The target is a DUF1330 domain-containing protein, possibly a single domain of it, and the binder is a nanobody.

Target sequence: MSAYWIAHVTIHDMEQYKQYMATAPQAFQKYGAKFLARGGASEVLEGQEFERHVVIEFPDMKTARECYFSPEYQLAKSKRQGCCDVMVSFVEGI

Starting nanobody: QVQLVESGGGLVQAGGSLRLSCAASGFNLSTRSLYWYRQAPGKEREWVAAIFKNGTFKRYADSVKGRFTISRDNAKNTVYLQMNSLKPEDTAVYYCNVFIRVSSDDYIHYWGQGTQVTVSA

Predicted starting complex, target first:
């Protein structure tokens, strides 16, 4: 069953966040990530507001977790620390 | 085509106030998040404040929280930075900034030319 990495981000220091965006693709490419949505136009209808939304499909939950906890992704994550509000979750597909 | 023009800088004594303006042209302010940055002599440019496209969500650097307020007037296509309780450490050139998404993770950044704020002791 596919797994979905769902991220909601509001960036308040874009200069710093660009370093994350430059670093993270190496992890996503390594773990077979397929982007289904990547910062496109969006509308928040209720709940907490976020400016940017990302949906990534992985082969399974195990692979999504391996990507997140990988040295490559953790390096990228360190570059976005303190410059954004972020929620990242995994959701198992049907 | 996209332009940002800052104004409202000047010389002020510590404890004083200034209101900076950032007039935008070439894009619709209501669809964009805008940012204030500053750069002191000999230091790297640092983020100060952000106002998101809906205007209701705002964020501030810890060093200015409680003293600075960011706001927008969509009818005038202008963003403001109200700076109260100014300190000598706030002395810098202040820039406004917008980024416009061109694809996926690619953004073009537009900067104003800056406005000087000088806070004397």
């Amino acid at each position: 069953m596919s797994a979905y990495w769902i991220a909601h981000v509001t960036i308040h220091d874009m200069e710093q966040y660009k370093q994350y965006m430059a670093t993270a693709p190496q992890a996503f490419q390594k773990y077979g990530a397929k982007f289904l949505a990547r910062g496109g136009a969006s509308e928040v209808l209720e709940g907490q507001e976020f400016e940017r939304h990302v949906v990534i499909e992985f082969p399974d939950m195990k692979t999504a977790r391996e990507c997140y906890f990988s040295p490559e992704y953790q390096l990228a994550k360190s570059k976005r620390q303190g410059c954004c509000d972020v929620m990242v979750s995994f959701v198992e597909g049907i | 085509q996209v332009q940002l023009v800052e104004s409202g800088g000047g010389l002020v004594q510590a404890g004083g106030s200034l209101r900076l303006s950032c007039a935008a042209s070439g894009f619709n302010l209501s669809t964009r998040s805008l940012y204030w940055y500053r750069q002191a002599p000999g230091k790297e440019r640092e983020w100060v404040a952000a106002i998101f496209k809906n205007g209701t969500f705002k964020r501030y650097a810890d060093s200015v929280k409680g003293r600075f307020t960011i706001s927008r007037d969509n009818a005038k296509n202008t963003v403001y930075l109200q700076m109260n309780s100014l300190k000598p450490e706030d002395t810098a050139v202040y820039y406004c900034n917008v980024f416009i998404r061109v694809s996926s993770d690619d953004y073009i950044h537009y900067w104003g030319q800056g406005t000087q704020v000088t806070v004397s002791a």

The target's site spans helical residues (Met14, Glu15, Lys18, Met21), strand residues (including Thr10, Ile11, Arg38, Glu51, Arg52 and Asp85) and loops (including His12, Asp13, Gly39 and Glu49). Numbering is sequential along each chain, not by an antibody scheme.

All structures and outcomes here are computed, so they are plausible estimates rather than measurements. Each candidate changes the baseline, the best nanobody so far.

## Candidate 1

What do F99D, D105P and Y107W do in CDR3?

Result: Predicted affinity is lower, and no reliable pose emerges. In the baseline, Asp105 forms salt bridges with the target's Arg38 and Arg52, while Phe99 and Tyr107 lie against its Met14. Proline cannot replace that charge, which may contribute.

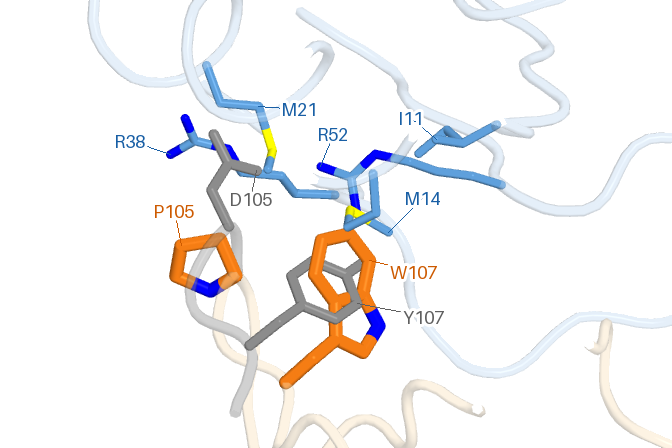
Y107W and D105P near the target's Met14, Met21, Arg38 and Arg52, with old side chains gray, new ones orange and target residues blue. Here and below, any dashes link polar atoms that lie close in one sampled model; the text goes by what most predictions agree on, which may be fewer bonds.

## Candidate 2

How do K53Y and F57W in CDR2 fare with F99Y and R101K in CDR3?

Result: They are expected to hurt. Lys53 previously touches the target's Glu51, and Arg101 hydrogen-bonds to the backbone of its Arg38 and Gly39. The variant cannot be placed confidently, leaving the cause open.

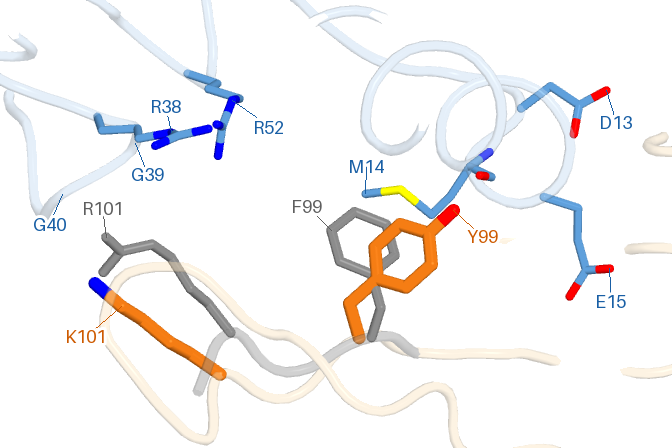
F99Y and R101K, overlaid on the earlier pose, near the target's Met14, Arg38 and Gly39.

## Candidate 3

What does F99L do alone?

Result: Predicted affinity decreases. Phe99 rests against the target's Met14, whereas the leucine version has no dependable pose. Being hydrophobic is evidently not enough here.

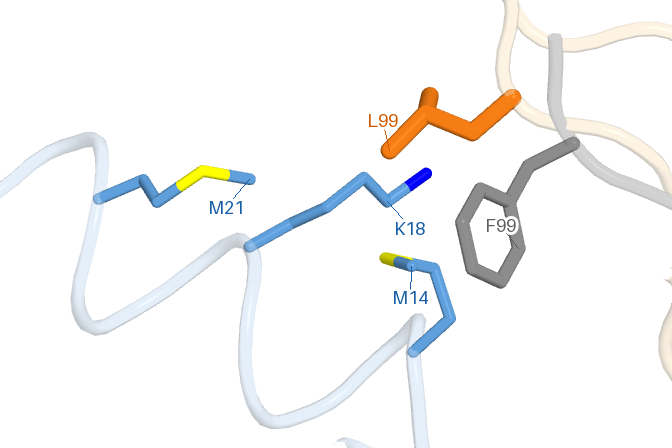
F99L near the target's Met14, Lys18 and Met21.

## Candidate 4

What follows from R101D and Y107S in CDR3?

Result: The pair gives a predicted loss, with an uncertain pose. Aspartate removes a positive charge near the target's Arg52 but is much shorter than Arg101. Serine probably cannot match Tyr107, which covers the target's Met14 and Met21 and hydrogen-bonds to its Arg52.

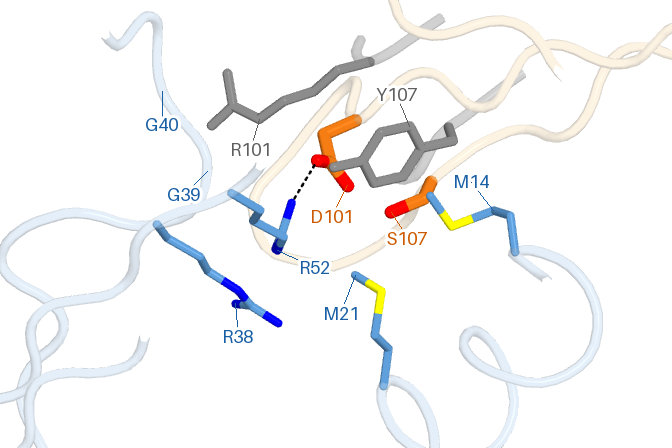
R101D and Y107S near the target's Met14, Met21, Gly39 and Arg52.

## Candidate 5

What does F99S do alone?

Result: Predicted affinity increases, and F99S enters the baseline. Serine still touches the target's Met14, so the contacts do not explain the gain. Given the leucine result, a small side chain may simply fit better.

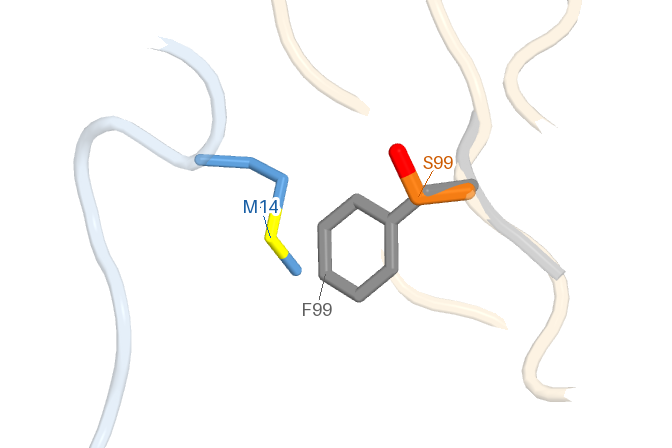
F99S beside the target's Met14.

## Candidate 6

How do F57T and R59K in CDR2 combine with D105Q and Y107W in CDR3?

Result: Predicted affinity is far lower, and the model finds no convincing pose. Glutamine cannot keep Asp105's salt bridges to the target's Arg38 and Arg52. Arg59's bonds to the target's His12 and Asp85 are also at stake, so several changes may share the blame.

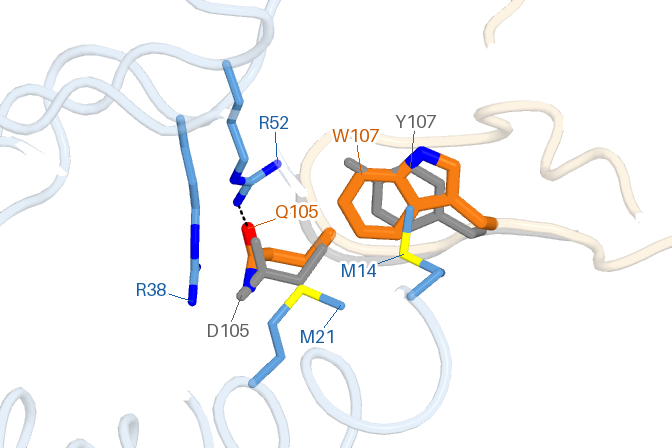
D105Q and Y107W near the target's Met14, Met21, Arg38 and Arg52.

## Candidate 7

What happens with F52L and R59D in CDR2, plus S99K?

Result: This is a large predicted loss, without a trustworthy pose. Leucine replaces a ring that lies against the target's Thr10, Ile11, His12 and Glu51. Aspartate could repel the target's Asp85, Arg59's salt-bridge partner, and lysine returns bulk to position 99.

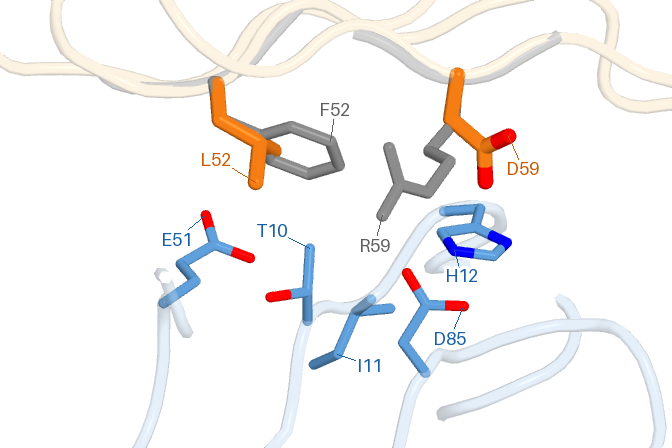
F52L and R59D, overlaid on the earlier pose, near the target's His12, Glu51 and Asp85.

## Candidate 8

What is the effect of S33R in CDR1 with R59Q and S99W?

Result: The set is expected to hurt, and its pose is unresolved. Ser33, which hydrogen-bonds to the target's Glu51, and Ser99 both become much larger. Crowding is plausible, as is a cost from losing Arg59's charge beside the target's Asp85.

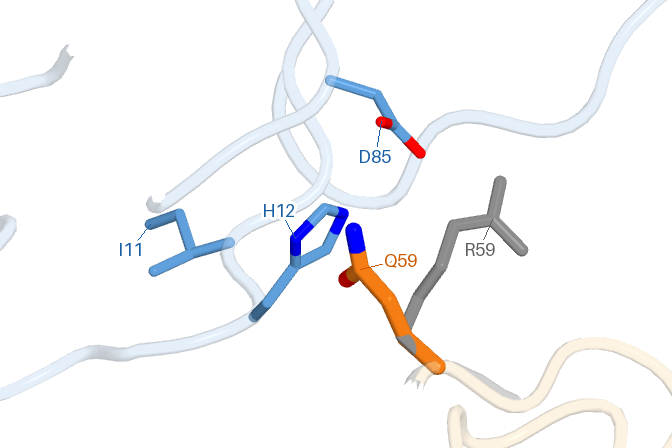
R59Q, overlaid on the earlier pose, near the target's Ile11, His12 and Asp85.

## Candidate 9

How do F52A, K53R and F57Y in CDR2 fare with R101Q?

Result: Predicted affinity is higher, and all four carry forward. Phe57 touches only the target's Thr10, whereas tyrosine adds hydrogen bonds to its His12 and Asp85. Arg53 bonds to the backbone of the target's Glu51. Gln101 keeps the backbone bond to the target's Gly39 without placing a positive charge near its Arg52. Framework Arg45 also pairs with the target's Glu15. Together these seem to outweigh the packing Ala52 gives up.

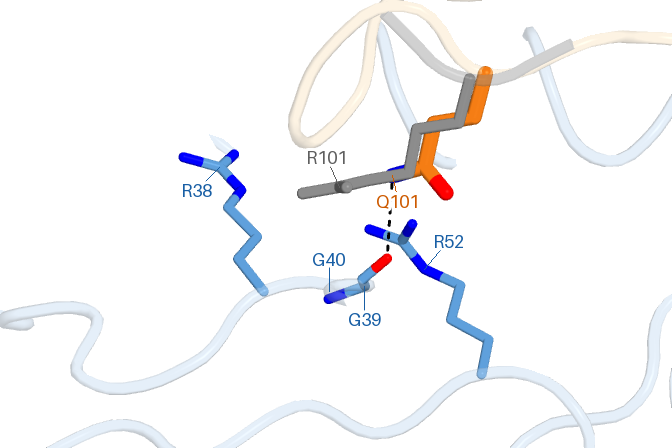
R101Q near the target's Arg38, Gly39 and Arg52.

## Candidate 10

What do S33D and Y35F in CDR1 do with Y57R and R59K?

Result: Predicted affinity decreases sharply, and no pose is credible. Aspartate may repel the target's Glu51, Ser33's hydrogen-bond partner. Phenylalanine lacks the hydroxyl that Tyr35 offers the backbone of the target's Ile11. The CDR2 changes also disturb residues contacting the target's His12 and Asp85.

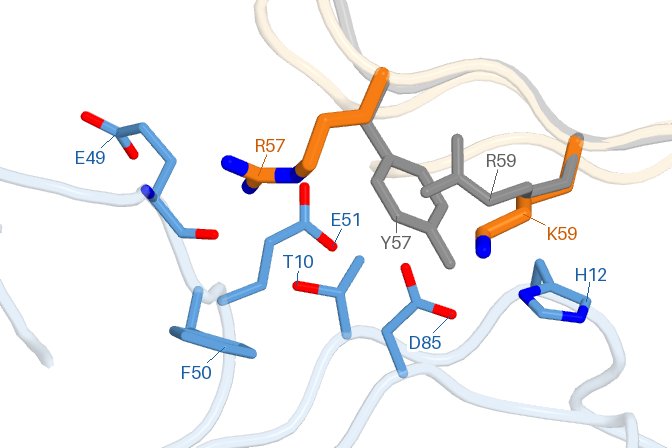
Y57R and R59K, overlaid on the earlier pose, near the target's His12, Glu49 and Asp85.

## Candidate 11

What about A52S, N54V and Y57R in CDR2, with S104G in CDR3?

Result: The set is expected to help and becomes the baseline. Arg57 trades tyrosine's hydrogen bonds for a salt bridge to the target's Asp85 and a bond to the backbone of its Glu49, a plausible fit for this acidic patch. Ser52 and Val54 also engage that Glu49. Gly104 keeps its backbone bond to the target's Arg52, though Arg45's salt bridge disappears. Y57R is thus tolerated in different company from candidate 10.

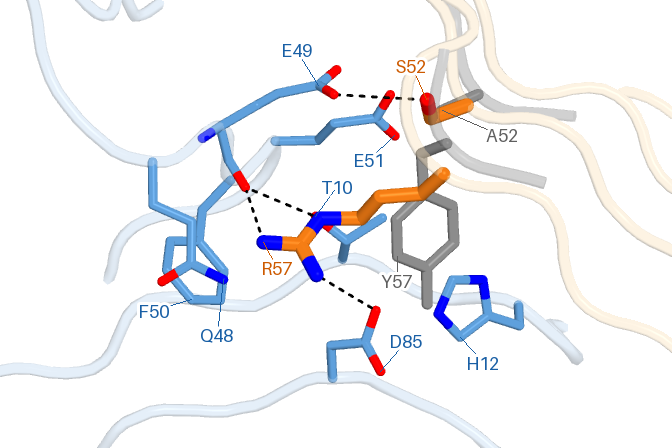
Y57R and A52S near the target's Thr10, His12, Glu49 and Asp85.

## Candidate 12

How do N28T in CDR1, G55R in CDR2 and H109S in CDR3 fare?

Result: Predicted affinity is lower. Arg55 gains a salt bridge to the target's Glu49, and Ser109 replaces histidine's packing on the target's Met14 and Lys18 with hydrogen bonds to its Glu15 and Lys18. Position 28 has no lasting contact either way. Arg57 loses some packing against the target's Asp85, but the contacts do not clearly explain the loss.

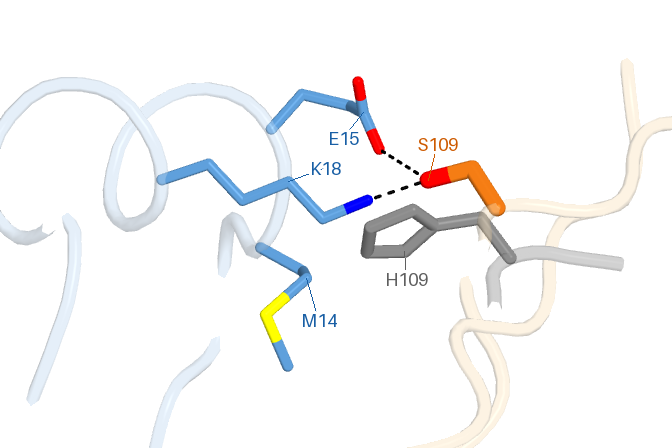
H109S near the target's Met14, Glu15 and Lys18.

## Candidate 13

What happens when H109S accompanies R32Q in CDR1?

Result: This is a predicted gain, and both changes stay. Ser109 again trades packing for hydrogen bonds to the target's Glu15 and Lys18, charged neighbours that suit a hydroxyl. Position 32 has no stable contact before or after, although an indirect contribution remains possible.

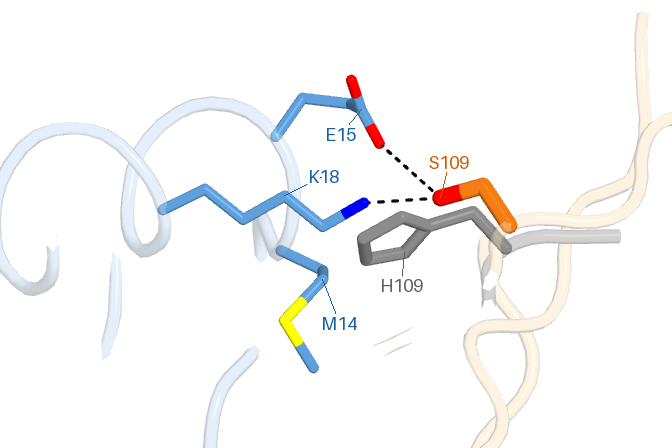
H109S beside the target's Met14, Glu15 and Lys18.

## Candidate 14

What follows from Y35T, S52H and Y107W, one in each CDR?

Result: Predicted affinity decreases. Thr35 only grazes the target's His12, losing tyrosine's bond to the backbone of its Ile11. Trp107 packs more widely but drops the hydrogen bond to the target's Arg52. His52 gains a bond to the target's His12 while Arg57 loses packing. The added contacts apparently fail to repay these losses.

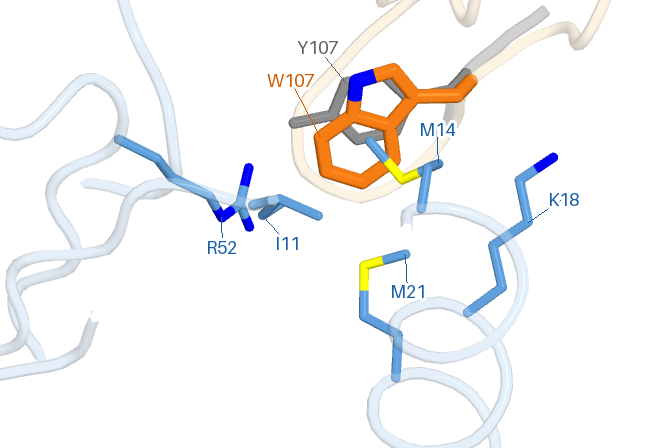
Y107W near the target's Ile11, Met14, Met21 and Arg52.

## Candidate 15

How do R57H and R59K combine with D105I and S109H?

Result: They are expected to hurt. His57 touches only the target's Glu49, giving up arginine's salt bridge to its Asp85, although Lys59 keeps its own. Ile105 retains packing but loses the bridges to the target's Arg38 and Arg52, and His109 loses serine's hydrogen bonds. Weaker charge pairing is a likely cause.

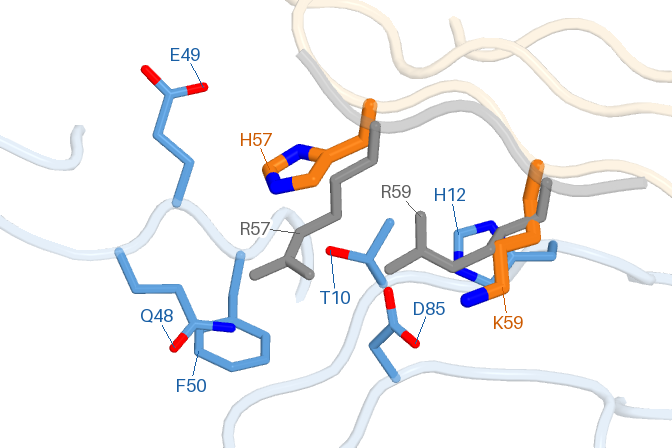
R57H and R59K near the target's His12, Glu49 and Asp85.

## Candidate 16

What do G55R and T56D in CDR2 do with N97S in CDR3?

Result: Predicted affinity increases, and all three are kept. Unlike glycine, Arg55 reaches the target, pairing with its Glu49 and bonding to the backbone of its Val44. Asp56 gives up threonine's bond to that Glu49, and Ser97 loses a marginal contact. Ser52 and Val54 now engage the target's Glu51, while Tyr35 and Arg53 each lose a hydrogen bond. G55R also appears in candidate 12's predicted loss, so its partners probably matter.

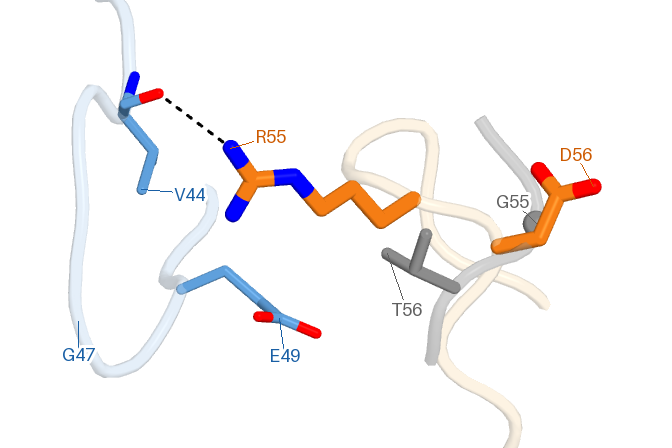
G55R and T56D, with the old binder overlaid on the new pose, near the target's Val44, Gly47 and Glu49.

## Candidate 17

What is the effect of S33R, Q101L and S109H?

Result: The outcome is a predicted loss. Arg33 gains a salt bridge to the target's Glu51 and bonds to its Ile11 and His12, but the binder's Ser52 loses hold of that Glu51. Leu101 cannot keep glutamine's bond to the target's Gly39, and His109 again sacrifices serine's bonds. These losses may outweigh the new contacts.

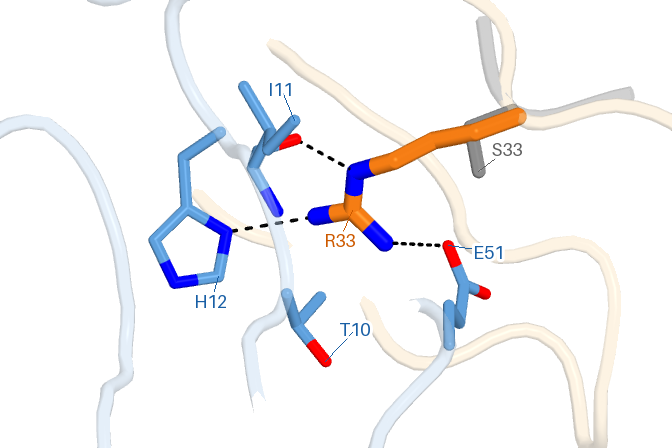
S33R near the target's Thr10, Ile11, His12 and Glu51.

## What the predictions favor

Candidate 16 is the best overall, with a confidently modelled interface and far higher predicted affinity than the start.

Final nanobody: QVQLVESGGGLVQAGGSLRLSCAASGFNLSTQSLYWYRQAPGKEREWVAAISRVRDRKRYADSVKGRFTISRDNAKNTVYLQMNSLKPEDTAVYYCSVSIQVSGDDYISYWGQGTQVTVSA

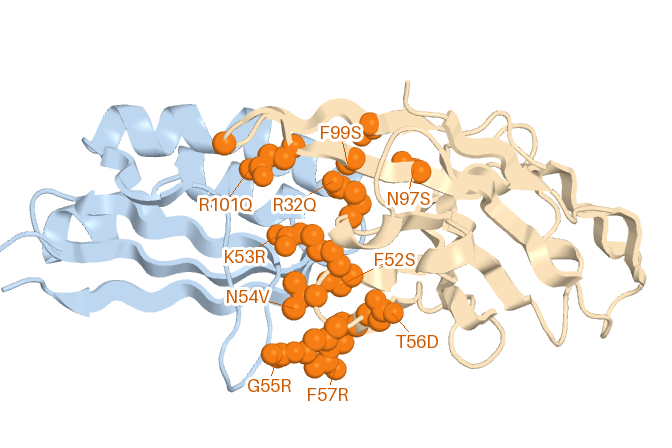
The final complex, with the target pale blue, the binder pale orange and side chains that differ from the start as orange spheres.

The predictions favor matching the target's charged patches. Its Glu49, Glu51 and Asp85 suit an arginine-rich CDR2: in the final model, Arg53 contacts Glu51, Arg55 and Arg57 pair with Glu49, and Arg59 pairs with Asp85. Small hydroxyl side chains at binder positions 33 and 52 also bond to Glu51. The target's Arg38 and Arg52 suit an acidic Asp105, with neutral, polar Gln101 nearby.

Around the target's His12, Met14 and Met21, the favored design keeps aromatic Tyr35, Tyr37, Trp47 and Tyr107, while Trp111 rests against the target's Glu15. Serine is favored at binder position 99 and probably at 109.

The predictions discourage bulk at 99, removing the charge at 59 or 105, and replacing Tyr35 or Tyr107. Only position 99 is tested alone, so the other preferences are inferences from combined changes.